The target was 40S ribosomal protein S15a, with the sequence: MVKVNILAECLKDLVNAEKMGKKQVLLRPVSKVVLKFLRIMQKNGYIGEFEVIDDHRSKKVVVELIGRINKCGVISPRYDVPLADFEKWTNNILPSRQFGNVVLTTTYGILTHEECRKRHTGGKILGFFY

The starting antibody Fv, its heavy (H:) and light (L:) chains each numbered sequentially, was: VH: QVQLQESGPGLVAPSQSLSITCTVSGFSLTRNAVNWVRQPPGKGLEWLGMILSDGDTYYNSALKSRLSISKDNSKSQVFLKMNSLHTDDTARYYCARAIIGIFDYWGQGTTLTVSS VL: DIVLTQSPASLSASVGETVTITCRASGNVLFLLAWYQQKQGKSPQLLVYYVSNLADGVPSRFSGSGSGTQYSLKINSLQPEDFGSYYCQHGLTVPLTFGGGTKLEIK

Predicted complex (target, then binder):
Amino acid sequence: MVKVNILAECLKDLVNAEKMGKKQVLLRPVSKVVLKFLRIMQKNGYIGEFEVIDDHRSKKVVVELIGRINKCGVISPRYDVPLADFEKWTNNILPSRQFGNVVLTTTYGILTHEECRKRHTGGKILGFFY
Amino acid sequence: QVQLQESGPGLVAPSQSLSITCTVSGFSLTRNAVNWVRQPPGKGLEWLGMILSDGDTYYNSALKSRLSISKDNSKSQVFLKMNSLHTDDTARYYCARAIIGIFDYWGQGTTLTVSS
Amino acid sequence: DIVLTQSPASLSASVGETVTITCRASGNVLFLLAWYQQKQGKSPQLLVYYVSNLADGVPSRFSGSGSGTQYSLKINSLQPEDFGSYYCQHGLTVPLTFGGGTKLEIK
């Protein structure tokens, strides 16, 4: 029995749909973490609107694709990343210093690395998009 | 000085359970992750699972139904339990400290033989 | 699962030779790749972490390189103490995996 990483599967489907040139994608199942990750991507202009569909069995989300996603993915052990280590992670994951987002879980919620810097907090690494 | 030392039963019959203890010194389990790795005789390394500083656990999916990792931070001990043993589980079992998925200090290992 | 394929599986070389061991990943492991040395009857020891950083006490004749899905460990001017087994390992996704190993033997 293999434990499914819901976020990893959703982000894989998102990138694949973007690569295929689709205008939207259905993600199922989704979790609260997936929805928060999508909100951050939307807030940073990487996806359009998304609509949650709850049919009482599992949540689904339809996401509008706008052609801005180059890559997104998950780091599945949620390693602890102190604030001092952010440059190491961004330099190794992101294509440049000023392009892309590393996403972390923190006591303030799910934040990008830049939001973490503003709040002077580290967190557990979750994933990335650019 | 960072040290890890495994202790276990040595010989176990098939279908029984394994319990191995990793006792650590020179670092805190509240700040560091510990991983379990095994090596069958004459073969390569197989990752079994990890326990992070906050107690979160991750397992090799092939073994997940039979594995449990826990720890006691105050005793500086990490525990590996494995149920339903069979002869293919014969191996040397290591615990190792990890820094972000990289294993910088390893125990000496303890050998488990599963046979009638 | 990300599979790490090492080549060669075994290698014979003489003292003073330079050898290269490769590790191919079935998916991008970013910077979370390490190399370990294991001498007969001993525990593995970290050689290289985060692709190219030498662990403390590791001689400069060892070097790691690579990116994406292709990585290598190079050992310049082999010494008698370098013979043993070598493993690559990634830490990006669960499960963490090791390569199949490379046994380096004296010719």
């Amino acid at each position: 029995m293999v434990k499914v990483n819901i976020l990893a599967e959703c982000l894989k489907d998102l990138v694949n749909a973007e690569k295929m040139g689709k205008k939207q994608v259905l993600l199922r199942p989704v979790s609260k973490v997936v929805l928060k990750f999508l909100r951050i991507m939307q807030k940073n202009g990487y996806i359009g609107e998304f609509e949650v569909i709850d049919d009482h069995r599992s949540k689904k989300v339809v996401v509008e694709l706008i052609g801005r996603i180059n890559k997104c993915g998950v780091i599945s052990p949620r390693y602890d990343v102190p604030l001092a280590d952010f440059e190491k992670w961004t330099n190794n994951i992101l294509p440049s210093r000023q392009f892309g987002n590393v996403v972390l879980t923190t006591t303030y919620g799910i934040l990008t690395h830049e939001e973490c810097r503003k709040r002077h907090t580290g967190g557990k690494i979750l994933g990335f998009f650019y | 000085q960072v040290q890890l030392q495994e202790s276990g039963p040595g010989l176990v019959a098939p279908s029984q359970s394994l319990s191995i203890t990793c006792t650590v010194s020179g670092f805190s389990l509240t700040r560091n992750a510990v991983n379990w790795v095994r090596q069958p005789p004459g073969k390569g390394l197989e990752w079994l699972g990890m326990i992070l500083s906050d107690g979160d656990t991750y397992y090799n999916s092939a073994l997940k139904s039979r594995l449990s990792i826990s720890k006691d931070n105050s005793k500086s001990q990490v525990f590996l339990k494995m149920n339903s043993l069979h002869t293919d589980d014969t191996a040397r079992y290591y615990c190792a400290r990890a820094i972000i998925g990289i294993f910088d200090y390893w125990g000496q290992g303890t050998t488990l033989t599963v046979s009638s | 699962d990300i599979v790490l394929t090492q080549s060669p599986a075994s290698l014979s070389a003489s003292v003073g030779e330079t050898v290269t061991i490769t590790c191919r990943a079935s998916g991008n492991v970013l910077f979370l790749l390490a190399w370990y040395q294991q001498k007969q009857g001993k525990s593995p020891q970290l050689l290289v972490y985060y692709v190219s950083n030498l662990a403390d006490g590791v001689p400069s004749r060892f070097s790691g390189s690579g990116s994406g899905t292709q990585y290598s460990l190079k050992i310049n001017s082999l010494q008698p103490e370098d013979f043993g087994s070598y493993y690559c390992q990634h830490g990006l996704t669960v499960p963490l995996t090791f390569g199949g190993g490379t046994k380096l033997e004296i010719k």

All structures and binding effects described here were computed and would need experiments to confirm them.

## Mutant 1: L:F31L

L:F31, in CDR-L1, packed against W89 and N92 on a helix of the target (target residues carry no prefix). As a variant of the running best, then the starting design, L:F31L was predicted to be a weaker binder. The mutant could not be placed reliably on the target, so no new contacts could be read. Leucine kept the position hydrophobic, but that alone was apparently not enough.

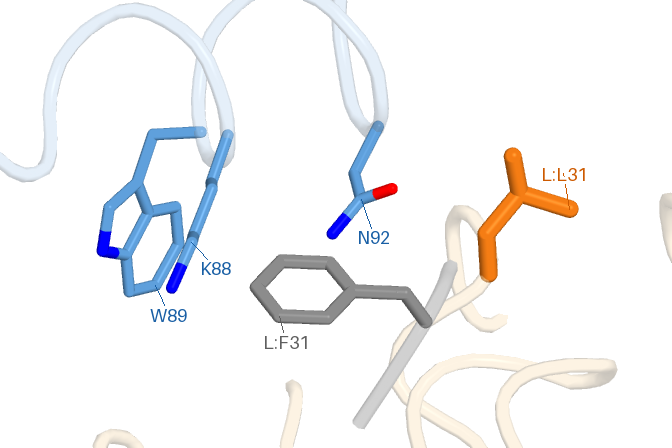
L:F31L beside target K88, W89 and N92, with the old side chain in gray, the new one in orange and target residues in blue. The close-ups each come from a single predicted structure, whose polar contacts are dashed; the text follows the consensus of the predictions, so the two can differ.

## Mutant 2: H:L52F

H:L52, in CDR-H2, only grazed the target's R78. With H:L52F, the modelled hold of the binder on the target was essentially unchanged, and the substitution was not kept. The ring packed on P77 and Y79, while L:L92 gained packing on I75 and L:V94 on S76. However, H:S53 lost its hydrogen bond to D80, and L:Y50 left K88. The gains and losses probably offset each other.

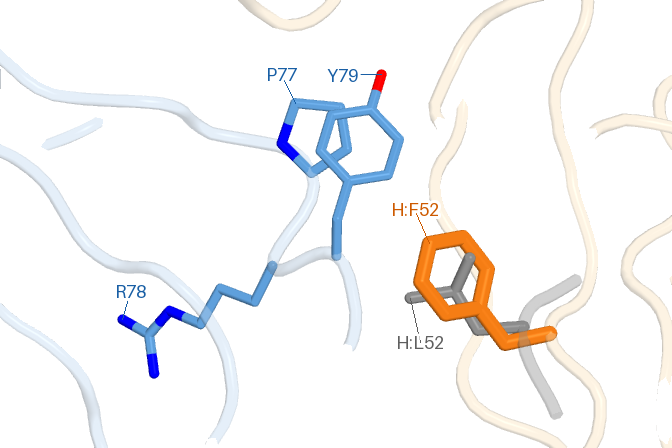
H:L52F with target P77, R78 and Y79.

## Mutant 3: H:Y58E

H:Y58, in CDR-H2, lay against the target's P77 and hydrogen-bonded to the backbone of R78. For the binder carrying H:Y58E, the computed association was disfavored relative to the running best. No dependable binding mode emerged. Aromatic rings pack well on proline, and a flexible, charged glutamate probably could not supply both that surface and a well-placed hydrogen bond.

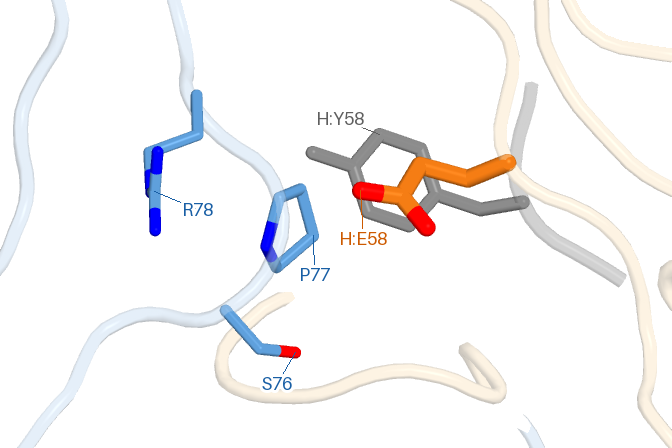
H:Y58E with target S76, P77 and R78.

## Mutant 4: H:D54N

H:D54, also in CDR-H2, formed a salt bridge with the target's K124. Swapping in H:D54N was expected to leave the Fv a weaker binder, and its position on the target became uncertain. Asparagine is close to aspartate in size and shape but is neutral, which suggested that the negative charge facing the lysine was what mattered.

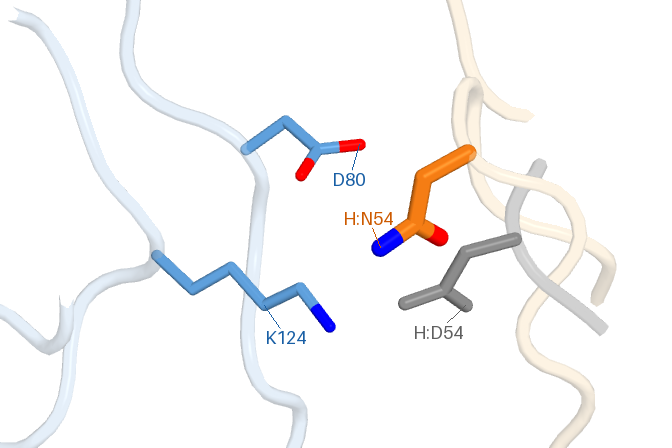
H:D54N with target D80 and K124.

## Mutant 5: L:L32V

L:L32, in CDR-L1, packed on the target's W89. L:L32V was predicted to be unfavorable for binding. The modelling did not settle on a complex. Valine is shorter than leucine and branches nearer the backbone, so it may have fallen short of the tryptophan.

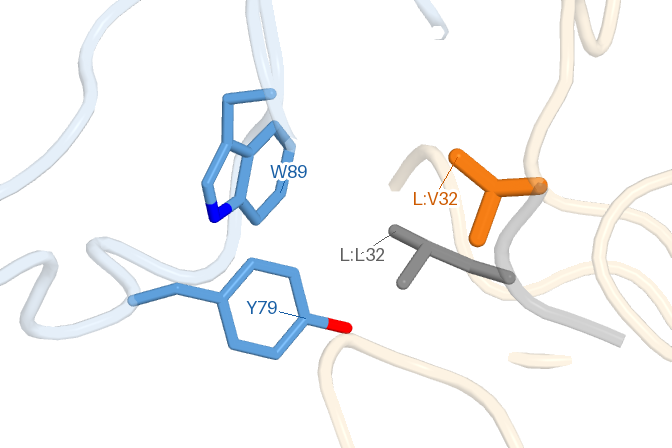
L:L32V with target Y79 and W89.

## Mutant 6: L:F31Y

L:F31Y added a hydroxyl to the ring that rested on the target's W89 and N92. This variant of the running best was computed to bind more weakly, with no trustworthy pose to inspect. The hydroxyl may have lacked room or a polar partner. With the leucine result, this suggested a position sensitive to exact shape, where even conservative substitutions had a cost.

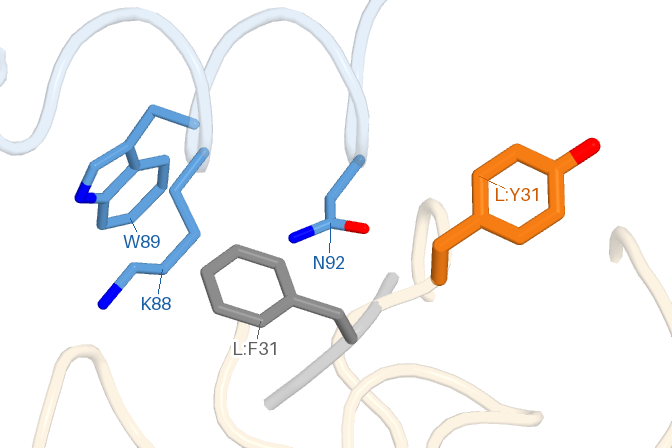
L:F31Y with target K88, W89 and N92.

## Mutant 7: L:L96F

L:L96, in CDR-L3, made only glancing contact with the target's P77 and Y79. With L:L96F, the predicted hold on the target loosened greatly, and no well-defined complex was found. This position usually lies near the junction of the two variable domains. A bulkier ring there may have crowded the target loop or disturbed the neighboring CDRs.

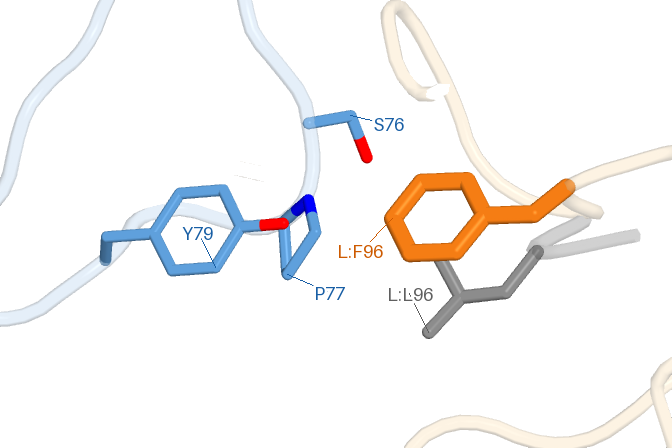
L:L96F with target S76, P77 and Y79.

## Mutant 8: L:F31V

L:F31V put a small, β-branched side chain in place of the phenylalanine that touched the target's W89 and N92. The computed association was favored over the running best, and the substitution was carried forward. L:V31 packed on different partners, the hydrophobic I93 and F99, and L:Y50 exchanged K88 for N92.

The compact valine may have let the light chain settle differently against the helix, in a way that phenylalanine, tyrosine and the longer leucine did not allow. On this reading, the fit of the whole loop counted for more than preserving the original contact.

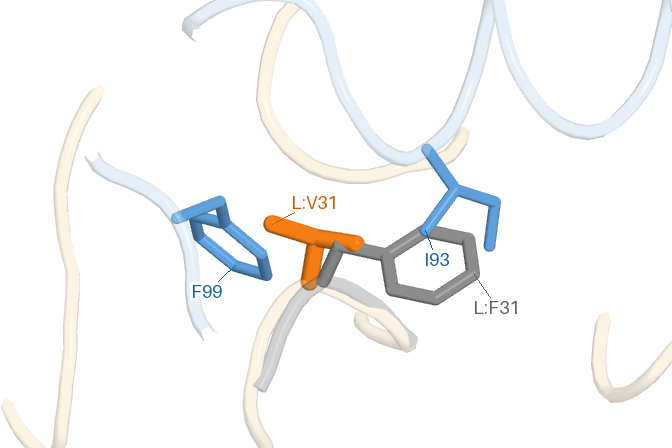
L:F31V with target I93 and F99, the old binder laid onto the new pose.

## Mutant 9: H:L52Y

In the running best, now carrying L:F31V, H:L52 still just brushed the target's R78. Introducing H:L52Y was predicted to leave a much weaker binder, one that could not be docked with any certainty. Phenylalanine had been tolerated here in the starting design, so the extra hydroxyl was a plausible cause. The background had also changed, however, which left that comparison imperfect.

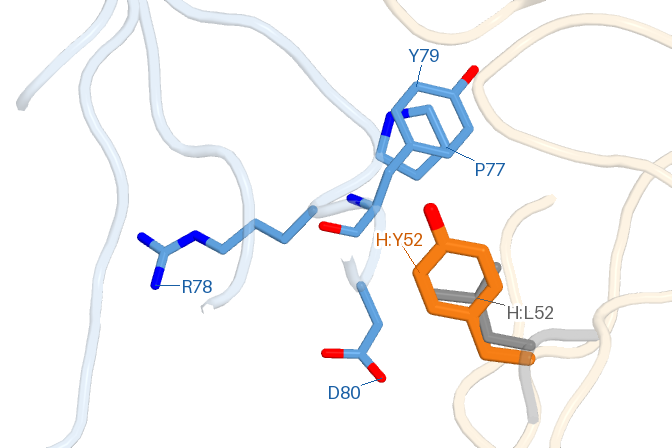
H:L52Y with target P77, R78, Y79 and D80, the variant laid onto the earlier design's pose.

## Mutant 10: H:A33S

H:A33, in CDR-H1, had no persistent contact with the target. H:A33S was computed to be about neutral for binding and was not retained. The serine found no lasting partner on the target either. A small change at a position that did not engage the target presumably had little to gain or lose.

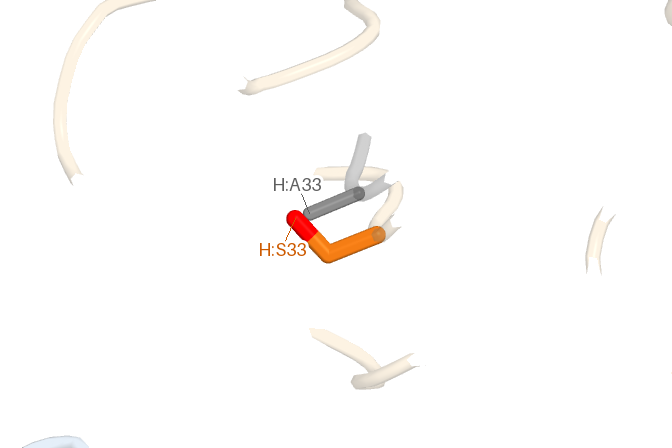
H:A33S, with no target residue close enough to be drawn.

## Mutant 11: L:L30F

L:L30, in CDR-L1, packed on the target's F99, F128 and Y130. As a variant of the running best, L:L30F was predicted to be a far stronger binder, and it was carried forward alongside L:F31V. L:F30 kept F128 and Y130 and took up V102 in place of F99. Packing also appeared elsewhere: H:M50 on Y79, L:L32 on I75 and L:Y50 on W89.

V102, F128 and Y130 formed a hydrophobic, largely aromatic patch on the target's strands. A broad ring probably covered it better than leucine did, and the added contacts from both chains suggested that the whole Fv sat more snugly.

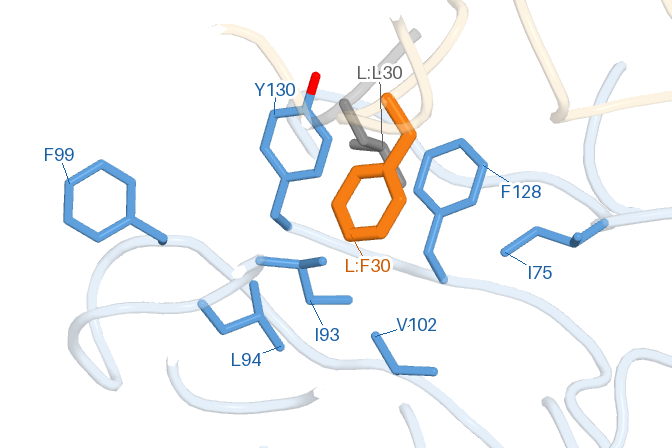
L:L30F with target I75, I93, L94, F99, V102, F128 and Y130.

## Mutant 12: H:L52Y

H:L52Y was next made in the design bearing both CDR-L1 substitutions, where H:L52 remained at the very edge of contact with the target's R78. The modelled hold on the target loosened sharply, and the pose was unresolved. The same result in two backgrounds strengthened the inference that tyrosine, longer and more polar than phenylalanine, fitted poorly beside this target loop.

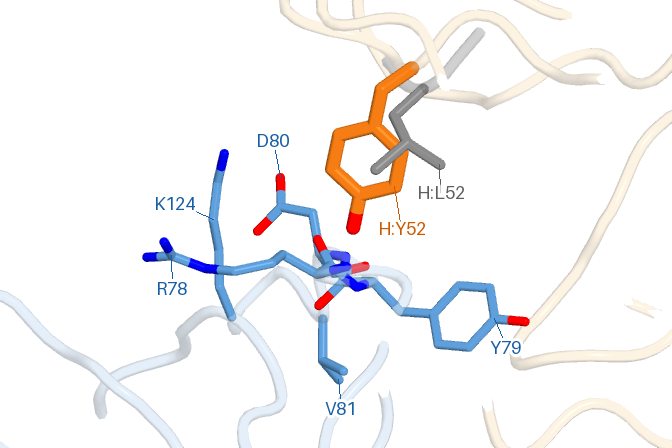
H:L52Y with target R78, Y79, D80, V81 and K124, the variant laid onto the earlier design's pose.

## Mutant 13: H:Y58N

H:Y58 still packed on the target's P77 and hydrogen-bonded to the R78 backbone. For the binder carrying H:Y58N, the predicted association was less favorable than for the running best. The asparagine scarcely reached P77, and the hydrogen bond was gone. H:L52 picked up P77, but across the interface L:F30 traded V102 and Y130 for K71, and L:N28 lost a hydrogen bond to Y130. As with glutamate, a smaller polar side chain seemed unable to replace the tyrosine, whose loss may have shifted the entire Fv.

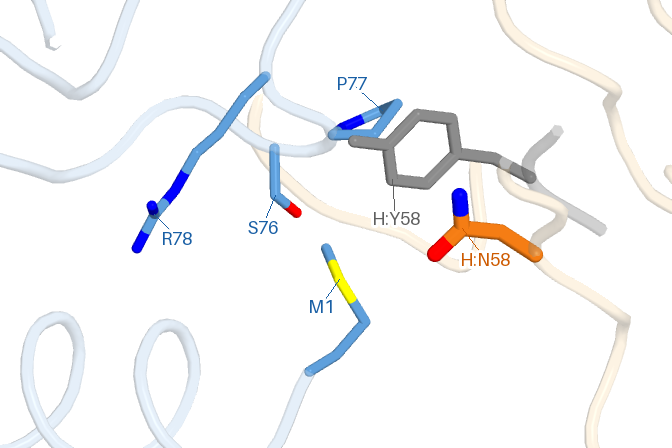
H:Y58N with target M1, S76, P77 and R78.

## Mutant 14: H:I100T

H:I100, in CDR-H3, packed among the target's Y79, V81 and W89. Swapping in H:I100T was expected to leave a far weaker binder. The threonine retained only W89. H:S53 regained its hydrogen bond to D80 and L:F30 reached K71, but L:F30 lost V102, L:Y49 lost N92, and the hydrogen bond from L:N28 to Y130 broke. Threonine shares isoleucine's β-branch but is smaller and polar, so it probably left this hydrophobic site underfilled.

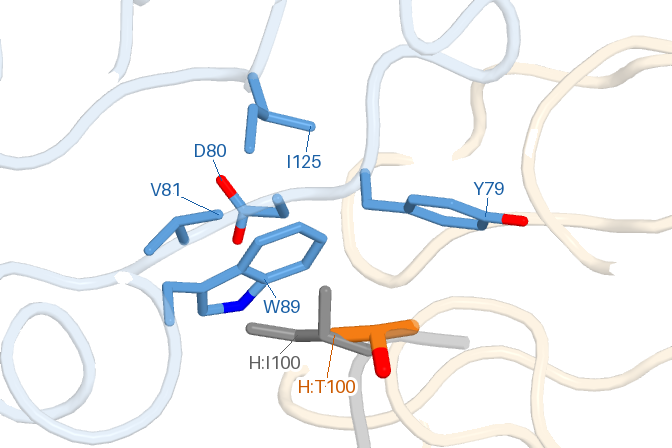
H:I100T with target Y79, D80, V81, W89 and I125.

## What the predictions favored

The best design overall was L:L30F+L:F31V, predicted to bind far better than the starting Fv, although confidence in its modelled interface was only moderate. Its sequence was: VH: QVQLQESGPGLVAPSQSLSITCTVSGFSLTRNAVNWVRQPPGKGLEWLGMILSDGDTYYNSALKSRLSISKDNSKSQVFLKMNSLHTDDTARYYCARAIIGIFDYWGQGTTLTVSS VL: DIVLTQSPASLSASVGETVTITCRASGNVFVLLAWYQQKQGKSPQLLVYYVSNLADGVPSRFSGSGSGTQYSLKINSLQPEDFGSYYCQHGLTVPLTFGGGTKLEIK

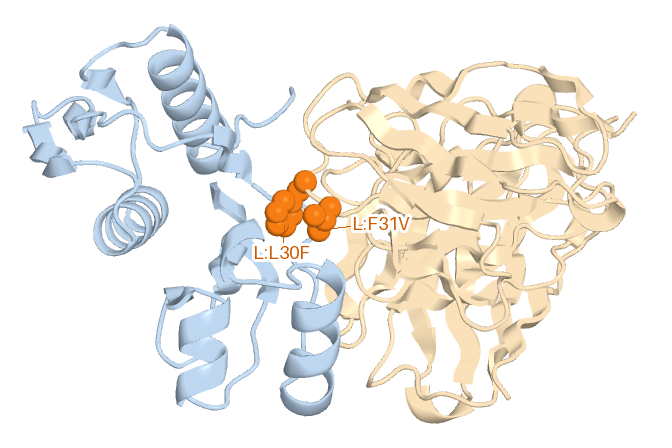
The final complex, with the target in pale blue, the binder in pale orange and the side chains that differ from the start as orange spheres.

The predictions favored nonpolar side chains matched in shape to each part of the target. These were phenylalanine at L:30 over V102, F128 and Y130, a compact valine at L:31 against I93, and isoleucine at H:100 among Y79, V81 and W89. Leucine was preferred to valine at L:32, which packed on I75 in the final design.

Along the target loop, they favored tyrosine at H:58, with its ring on P77 and a hydrogen bond to the R78 backbone, and opposite K124 they favored a negative charge at H:54. The final model also had hydrogen bonds from the backbones of L:G91, L:L92 and L:V94 to Y79 and S76, and packing by H:M50 and L:Y50, although none of these positions was varied.

The predictions argued against smaller polar residues at H:58 and H:100, a neutral amide at H:54, and leucine or tyrosine at L:31. They also discouraged filling lightly touching positions with bulk: tyrosine at H:52 and phenylalanine at L:96 were strongly disfavored, and phenylalanine at H:52 added contacts without any computed gain in binding.